# Mutating a minibinder against a Taibaiella DUF4274 protein

The target is a DUF4274 domain-containing protein from Taibaiella, or possibly one domain of it: MSVTDMDATDRETDLRKKIAAVRQLKSDIALMKLMHGYDWNEGFEIPLTVITHRRCDLGLALFLFWRRHEVQQYYREKVHIGDDYQLAFCKTLINGLLKGAYQPGNNKYDTGCYGAHLAPEGSAVHELRALRTQRAQEHYPDPFLQPVL

The starting design is a 71-residue minibinder: MSAADLAILATFSGEQREHAKRLLGADSLEEFAEAELDIKRSLDDEEEEEFEEALDPVFERFLRARRRRRR

The two are predicted to dock like this:
Amino acid sequence: MSVTDMDATDRETDLRKKIAAVRQLKSDIALMKLMHGYDWNEGFEIPLTVITHRRCDLGLALFLFWRRHEVQQYYREKVHIGDDYQLAFCKTLINGLLKGAYQPGNNKYDTGCYGAHLAPEGSAVHELRALRTQRAQEHYPDPFLQPVL
Amino acid sequence: MSAADLAILATFSGEQREHAKRLLGADSLEEFAEAELDIKRSLDDEEEEEFEEALDPVFERFLRARRRRRR
Repeated sequence: MSVTDMDATDRETDLRKKIAAVRQLKSDIALMKLMHGYDWNEGFEIPLTVITHRRCDLGLALFLFWRRHEVQQYYREKVHIGDDYQLAFCKTLINGLLKGAYQPGNNKYDTGCYGAHLAPEGSAVHELRALRTQRAQEHYPDPFLQPVL
Repeated sequence: MSAADLAILATFSGEQREHAKRLLGADSLEEFAEAELDIKRSLDDEEEEEFEEALDPVFERFLRARRRRRR
């Protein structure tokens, strides 16, 4: 048995332990803290576990959608060649957002869209948010654009 | 469907049971993940611990089967 084979087995065992630990997390804030510092070179197993977690809220789901170009690319093109975990992550996150499976919780995420009414009419902030919303709606439906403020 | 699968299904009722059937019959990681999301989103706080106990063996079984096919 080579050192490479032992290293791969050790990594798989460590990954299973990490997945089990993620499943024990009890809050949306803890999930966001995990994902905010996540090293994506570690793969999509943990991110997939997070987006199927009962405590994954809308703010976290939006954060993940907009953080990962792979998810946006899969949405636009439906042509995605990656490992099974990456594909499952993209499909599950997109479909979950579209069907309203994620509800607002404690994690906030500002898409930069909508919320113009929170600034004075005529102000630069009001106009910029209105313009961003109009442009984003050309490419994405509302489930990806509504911020959690 | 195995006796173990039937015992797992008996834990659920109504719409949750239909999602559990989808989970047990899933042929892909995507199908499994979407069924899991649907089940977990249907749980209230009182149901969560009981259903986690029922779902853990299903999740581990699926992961083991996928690792064998990943080669």

The target site is largely helical. It includes Glu12, Arg16, Ile19 and Arg23, the stretch from Leu48 to Thr52, and a face running from Asp84 to Lys99. Loops contribute Lys26, His53 through Cys56, Ala101 and Tyr102.

All structures and outcomes here come from computation, and none has been measured. Each variant is compared with the template, meaning the best design so far. The first template is the starting design, which cannot be placed on the target with confidence.

## Lys40Thr

The predicted effect of Lys40Thr, in binder helix 3, is positive. The binder now takes a defined pose, with Thr40 hydrogen-bonded to the backbone of target Thr52. It also rests against target Arg54 and forms a backbone hydrogen bond with it. A short, neutral side chain plausibly suits this arginine-bearing loop better than a long, positive one. This variant becomes the template.

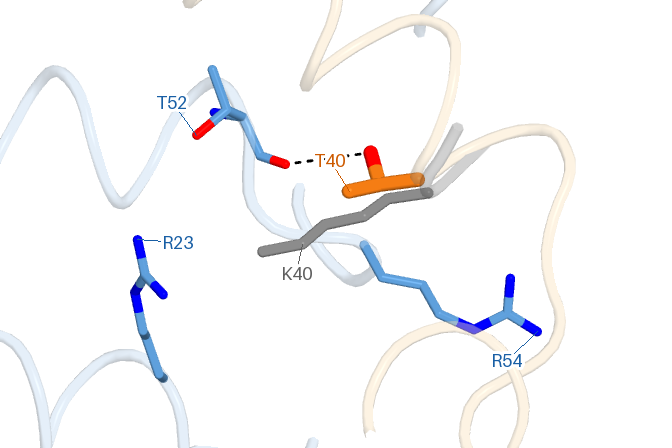
Lys40Thr near target Arg23, Thr52 and Arg54, with the old side chain gray, the new one orange and target residues blue. Each close-up shows one of several predicted models, with close polar atoms joined by dashes; only those that persist from model to model count as bonds in the text.

## Glu34Gln

Glu34Gln, also in helix 3, has a neutral predicted effect. Glu34 forms a salt bridge with target Lys99, whereas Gln34 only grazes Lys91, Thr92, Asn95 and Lys99. A backbone hydrogen bond to target Arg54 is lost at binder Thr40 and gained at Asp44. The salt bridge appears dispensable, and the template stays.

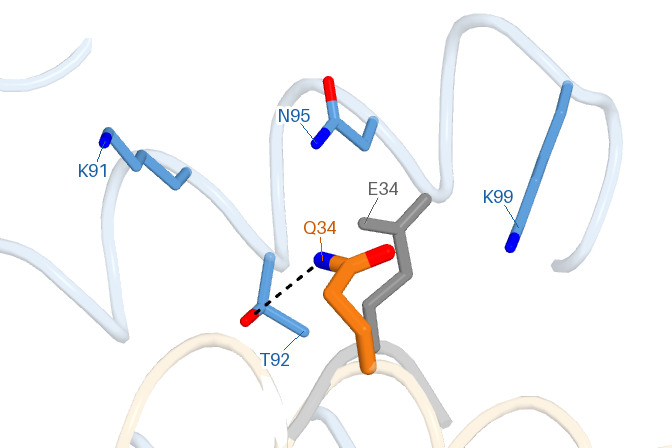
Glu34Gln beside target Lys91, Thr92, Asn95 and Lys99.

## Ala33Val

For Ala33Val, in helix 3, the predicted effect is strongly negative. Ala33 nestles against target Leu48 and Thr92, and with valine the binder has no reliable placement. The likely reason is space: a branched side chain may hold the helix away from a surface that a methyl group fits closely. Alanine stays.

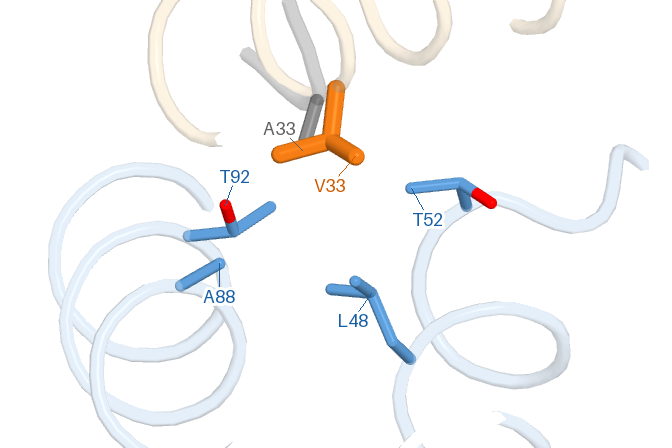
Ala33Val among target Leu48, Thr52, Ala88 and Thr92.

## Asp45Asn and Glu52Lys

Together, Asp45Asn and Glu52Lys in helix 4 make no clear predicted difference. Asn45 replaces salt bridges to target Arg54 and Arg55 with hydrogen bonds. Position 52 gives up its salt bridge to target Arg23 and brings a positive charge near Lys26.

Elsewhere, binder Glu48 pairs with target Arg55 and Asp56 with Arg23, while the Glu30 bridge to Lys91 and the Thr40 backbone bond to Arg54 disappear. Neighboring acids may be compensating for the lost charges. Neither mutation is kept.

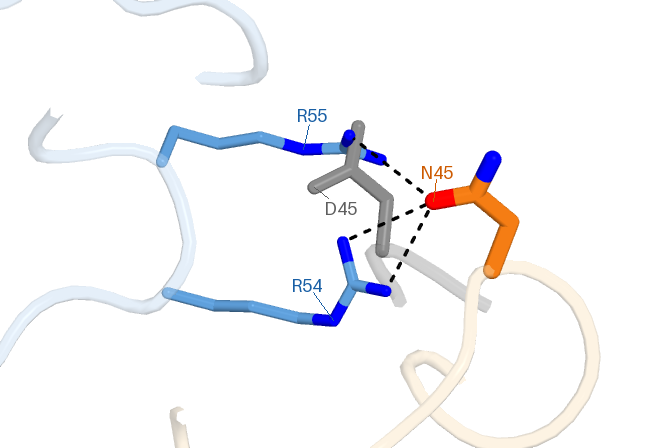
Asp45Asn beside target Arg54 and Arg55, with the old binder laid onto the new pose.

## Glu52Ile

Glu52Ile has a large positive predicted effect. The salt bridge to target Arg23 gives way to packing against that residue, and binder Leu55 joins in. Arginine has a hydrocarbon stem and a flat head, so it can accommodate nonpolar partners as well as acids.

Binder Glu36 trades its bridge to Arg23 for a hydrogen bond to target Thr52, and Glu48 pairs with target Arg55. Thr40 loses its backbone bond to Arg54, while binder Arg64 no longer sits close to the like charge of target Arg16. The gain may reflect both the new packing and this wider resettling. This variant is the new template.

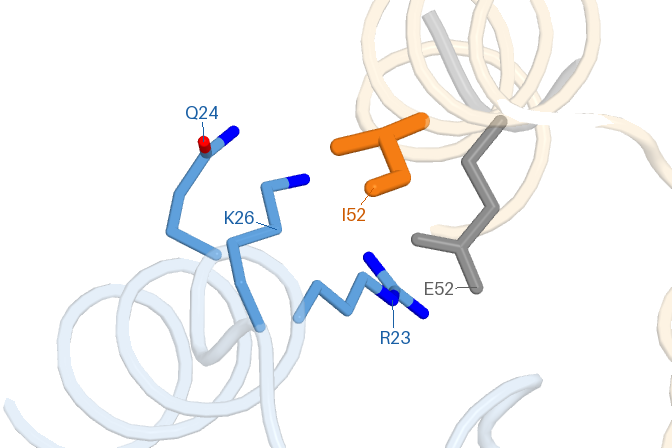
Glu52Ile near target Arg23, Gln24 and Lys26, with the old binder laid onto the new pose.

## Thr11Ile and Glu34Gln

Combining Thr11Ile with Glu34Gln gives a positive predicted effect. Position 11, in helix 1, has no consistent target contact with either side chain. Glu34 hydrogen-bonds to target Asn95 in this template, while Gln34 merely brushes Thr92, Asn95 and Lys99.

These contacts do not explain the gain. Glu34Gln alone is neutral on the earlier template, but the background has changed and Thr11Ile is not tested alone, so neither can take the credit. Both enter the template.

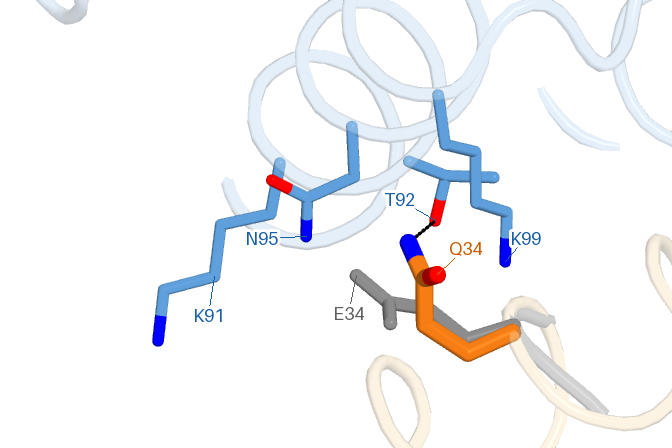
Glu34Gln in this variant, with target Lys91, Thr92, Asn95 and Lys99.

## Leu37Tyr and Leu63Ala

The predicted effect of Leu37Tyr with Leu63Ala is sharply negative. In the template, Leu37 of helix 3 lies against target Thr52, Thr92 and Tyr102, while Leu63 of helix 4 hardly reaches Arg16 and Tyr85. The variant has no dependable pose. Tyrosine may be too bulky for the space, or alanine may weaken the binder's own packing. Both are discarded.

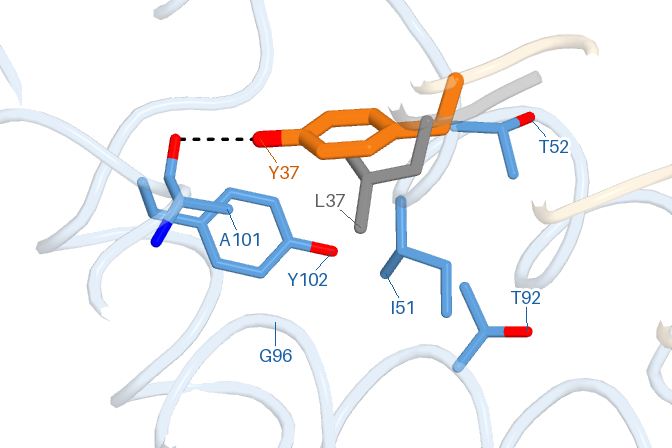
Leu37Tyr among target Ile51, Thr52, Thr92, Gly96, Ala101 and Tyr102.

## Arg67Lys and Arg70Tyr

Arg67Lys and Arg70Tyr, at the end of helix 4, are neutral in their predicted effect. Lys67 preserves the salt bridge to target Glu12. Tyr70 loses the bridge to target Asp84 and finds no lasting replacement, which suggests that this terminal contact contributes little. The template is unchanged.

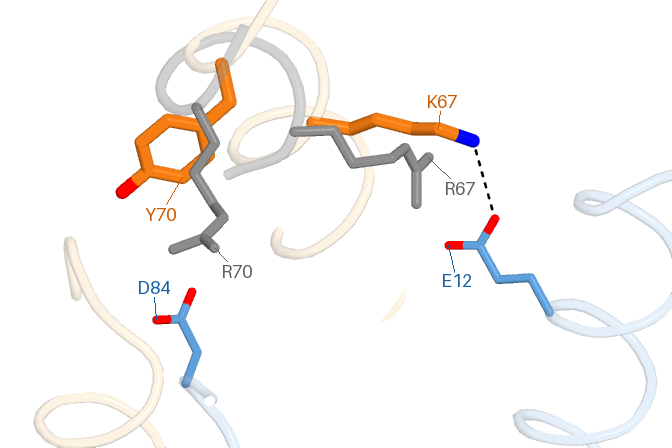
Arg67Lys and Arg70Tyr with target Glu12 and Asp84.

## Glu60Arg

Glu60Arg, in helix 4, has no appreciable predicted effect. Both side chains lie against target Arg16, but a salt bridge becomes a close pairing of like charges. The retained packing may matter more than the charge here. Glu60 remains.

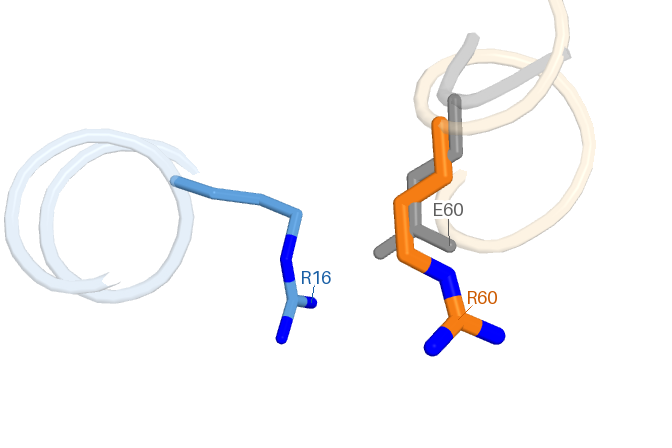
Glu60Arg next to target Arg16.

## Glu49Arg

With Glu49Arg, also in helix 4, the predicted effect is again neutral. The salt bridge to target Lys26 disappears, and Arg49 settles on no partner. Binder Asp56 also loses its bridge to target Arg23. Water may compete well for these charges, making their pairing cheap to lose. The mutation is not kept.

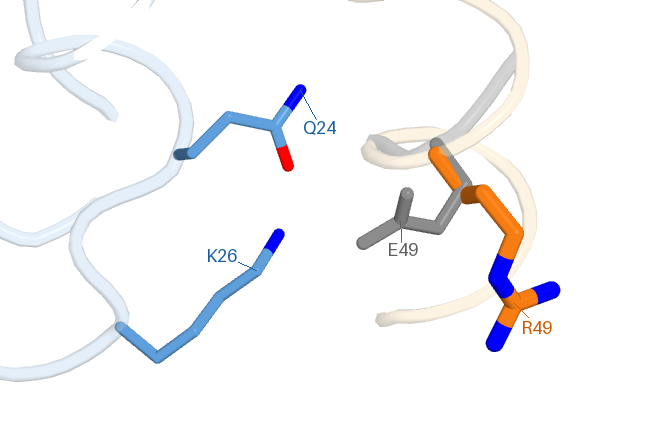
Glu49Arg near target Gln24 and Lys26.

## Glu30Asp and Ile52Tyr

Glu30Asp plus Ile52Tyr leaves the prediction about level. In helix 3, the shorter Asp30 loses touch with target Leu87, stays against Ala88 and Lys91, and forms a salt bridge with Lys91. Tyr52 maintains the packing against target Arg23 and adds a hydrogen bond to the Arg54 backbone. Position 52 seems to have room for a ring, but the template stands.

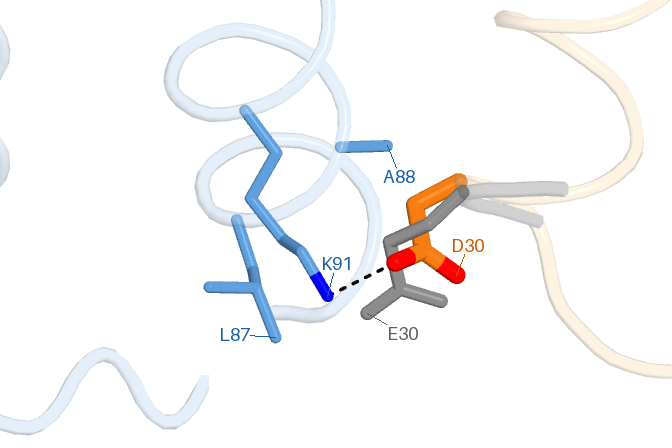
Glu30Asp beside target Leu87, Ala88 and Lys91.

## Leu37Ser and Arg67Tyr

A large negative effect is predicted for Leu37Ser with Arg67Tyr. Ser37 still meets target Thr52 but no longer reaches Thr92 or Tyr102. Tyr67 loses the salt bridge to target Glu12, and binder Leu43 comes away from target Arg54.

Both variants that replace Leu37 fare poorly, suggesting that the site favors a medium-sized hydrophobic side chain. Each carries a second mutation, however, so this remains an inference. The pair is dropped.

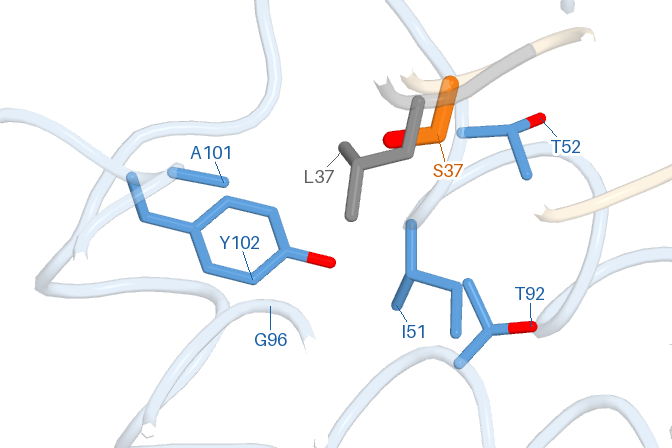
Leu37Ser among target Ile51, Thr52, Thr92, Gly96, Ala101 and Tyr102.

## Arg66Gln

The predicted effect of Arg66Gln, in helix 4, is neutral. Its salt bridge to target Asp84 is lost, and glutamine makes no regular contact. Binder Arg70 also pairs with Asp84 in the template, so the arginines may be redundant. Arg66 stays.

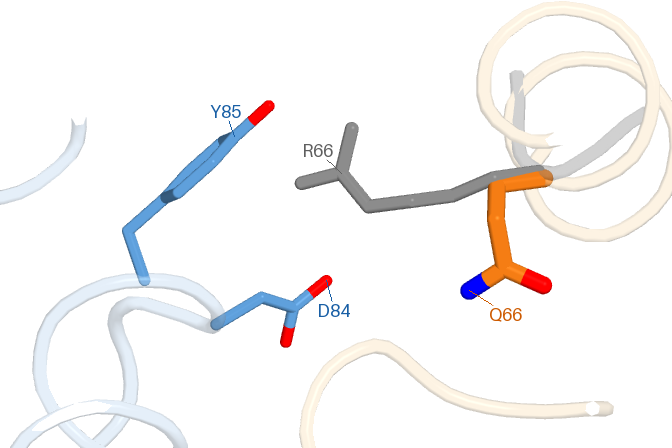
Arg66Gln near target Asp84 and Tyr85.

## Leu43Lys and Asp45Glu

Leu43Lys with Asp45Glu has a strongly negative predicted effect. Leu43, in the loop before helix 4, normally leans on target Arg54 and forms a backbone hydrogen bond with it, while Asp45 bridges to Arg54 and Arg55. The variant cannot be positioned with confidence. Lysine may be repelled by these arginines, or the longer glutamate may fit poorly. Neither is carried forward.

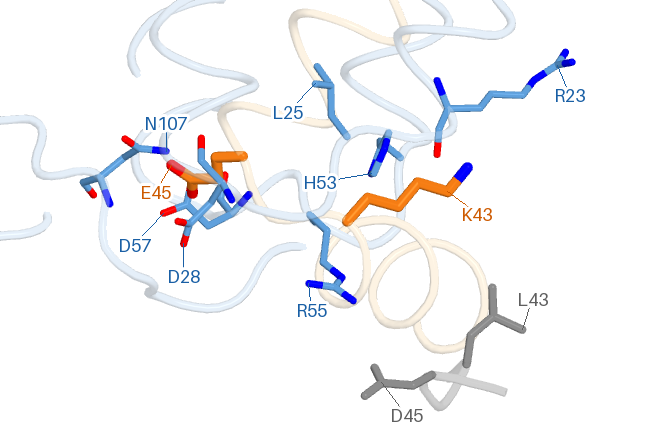
Leu43Lys and Asp45Glu overlaid on the template's pose, with target residues including Arg23, His53 and Arg55.

## Leu43Phe and Asp56Leu

For Leu43Phe with Asp56Leu, the predicted effect is negative by a wide margin. Phe43 retains the backbone hydrogen bond to target Arg54 but loses the packing. Leu56, in helix 4, gives up salt bridges to target Arg16 and Arg23 and only skims the latter, which now pairs with binder Glu36. Lost fit at 43 or lost charge at 56 could be responsible. The template is retained.

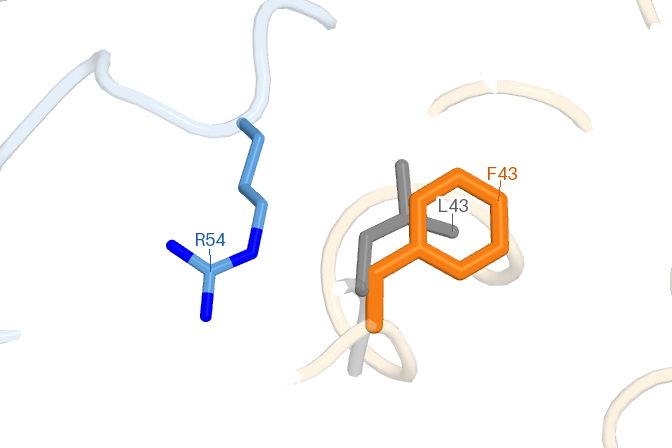
Leu43Phe beside target Arg54.

## Ile52Val

Ile52Val is neutral in its predicted effect. The smaller valine still rests against target Arg23, suggesting that this contact matters more than the exact size of the side chain. Ile52 stays.

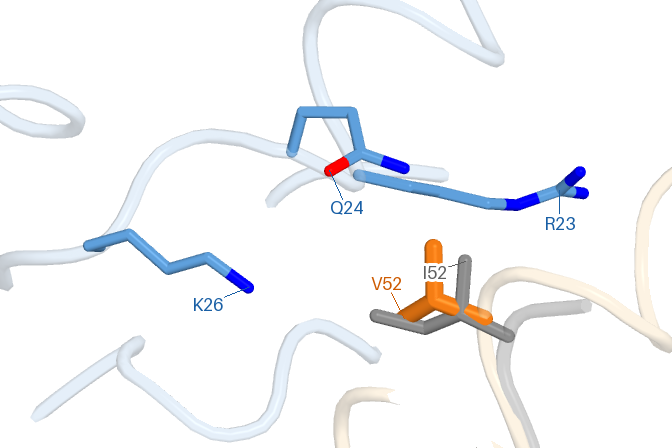
Ile52Val near target Arg23, Gln24 and Lys26.

## The resulting design

The best design carries Thr11Ile, Glu34Gln, Lys40Thr and Glu52Ile. It is predicted to be far better than the start, and its interface is modelled with confidence.

Its sequence is: MSAADLAILAIFSGEQREHAKRLLGADSLEEFAQAELDITRSLDDEEEEEFIEALDPVFERFLRARRRRRR

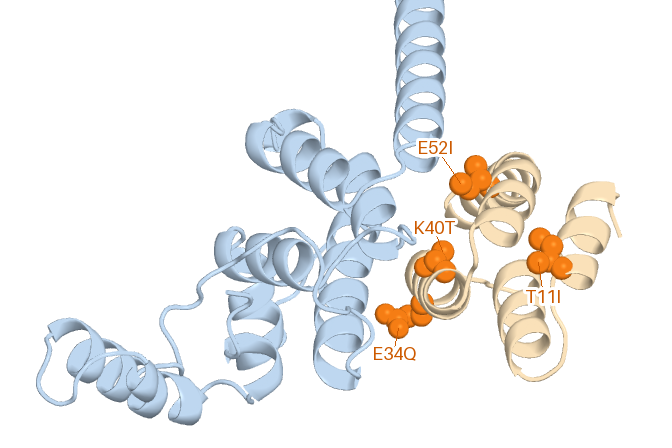
The whole final complex, with the target pale blue, the binder pale orange and the side chains that differ from the start as orange spheres.

## What this target wants from a binder

The predictions favor a closely fitted helix 3, with small Ala33 against target Leu48 and Thr92, and Leu37 against Thr52, Thr92 and Tyr102. At the target's Arg54 loop, they favor threonine over lysine at binder position 40. Binder Arg41, never varied, hydrogen-bonds to that loop's backbone, while Leu43 lies against Arg54 and the acids Asp45 and Glu48 pair with Arg54 and Arg55.

Along helix 4, they favor an uncharged side chain at 52 that packs against target Arg23. Isoleucine and valine serve, and tyrosine apparently does too. Binder Leu55 and Phe59 extend this packing over target Arg23 and Ile19, and Asp56 pairs with Arg16 and Arg23. Individual salt bridges from binder positions 34, 49, 60, 66 and 70 appear expendable.

The clearest thing to avoid is extra bulk at 33. Replacing Leu37 or Leu43 also looks risky, as does losing Asp56, although that evidence comes only from paired mutations. Overall, the predictions reward close fit more consistently than any particular charge pair.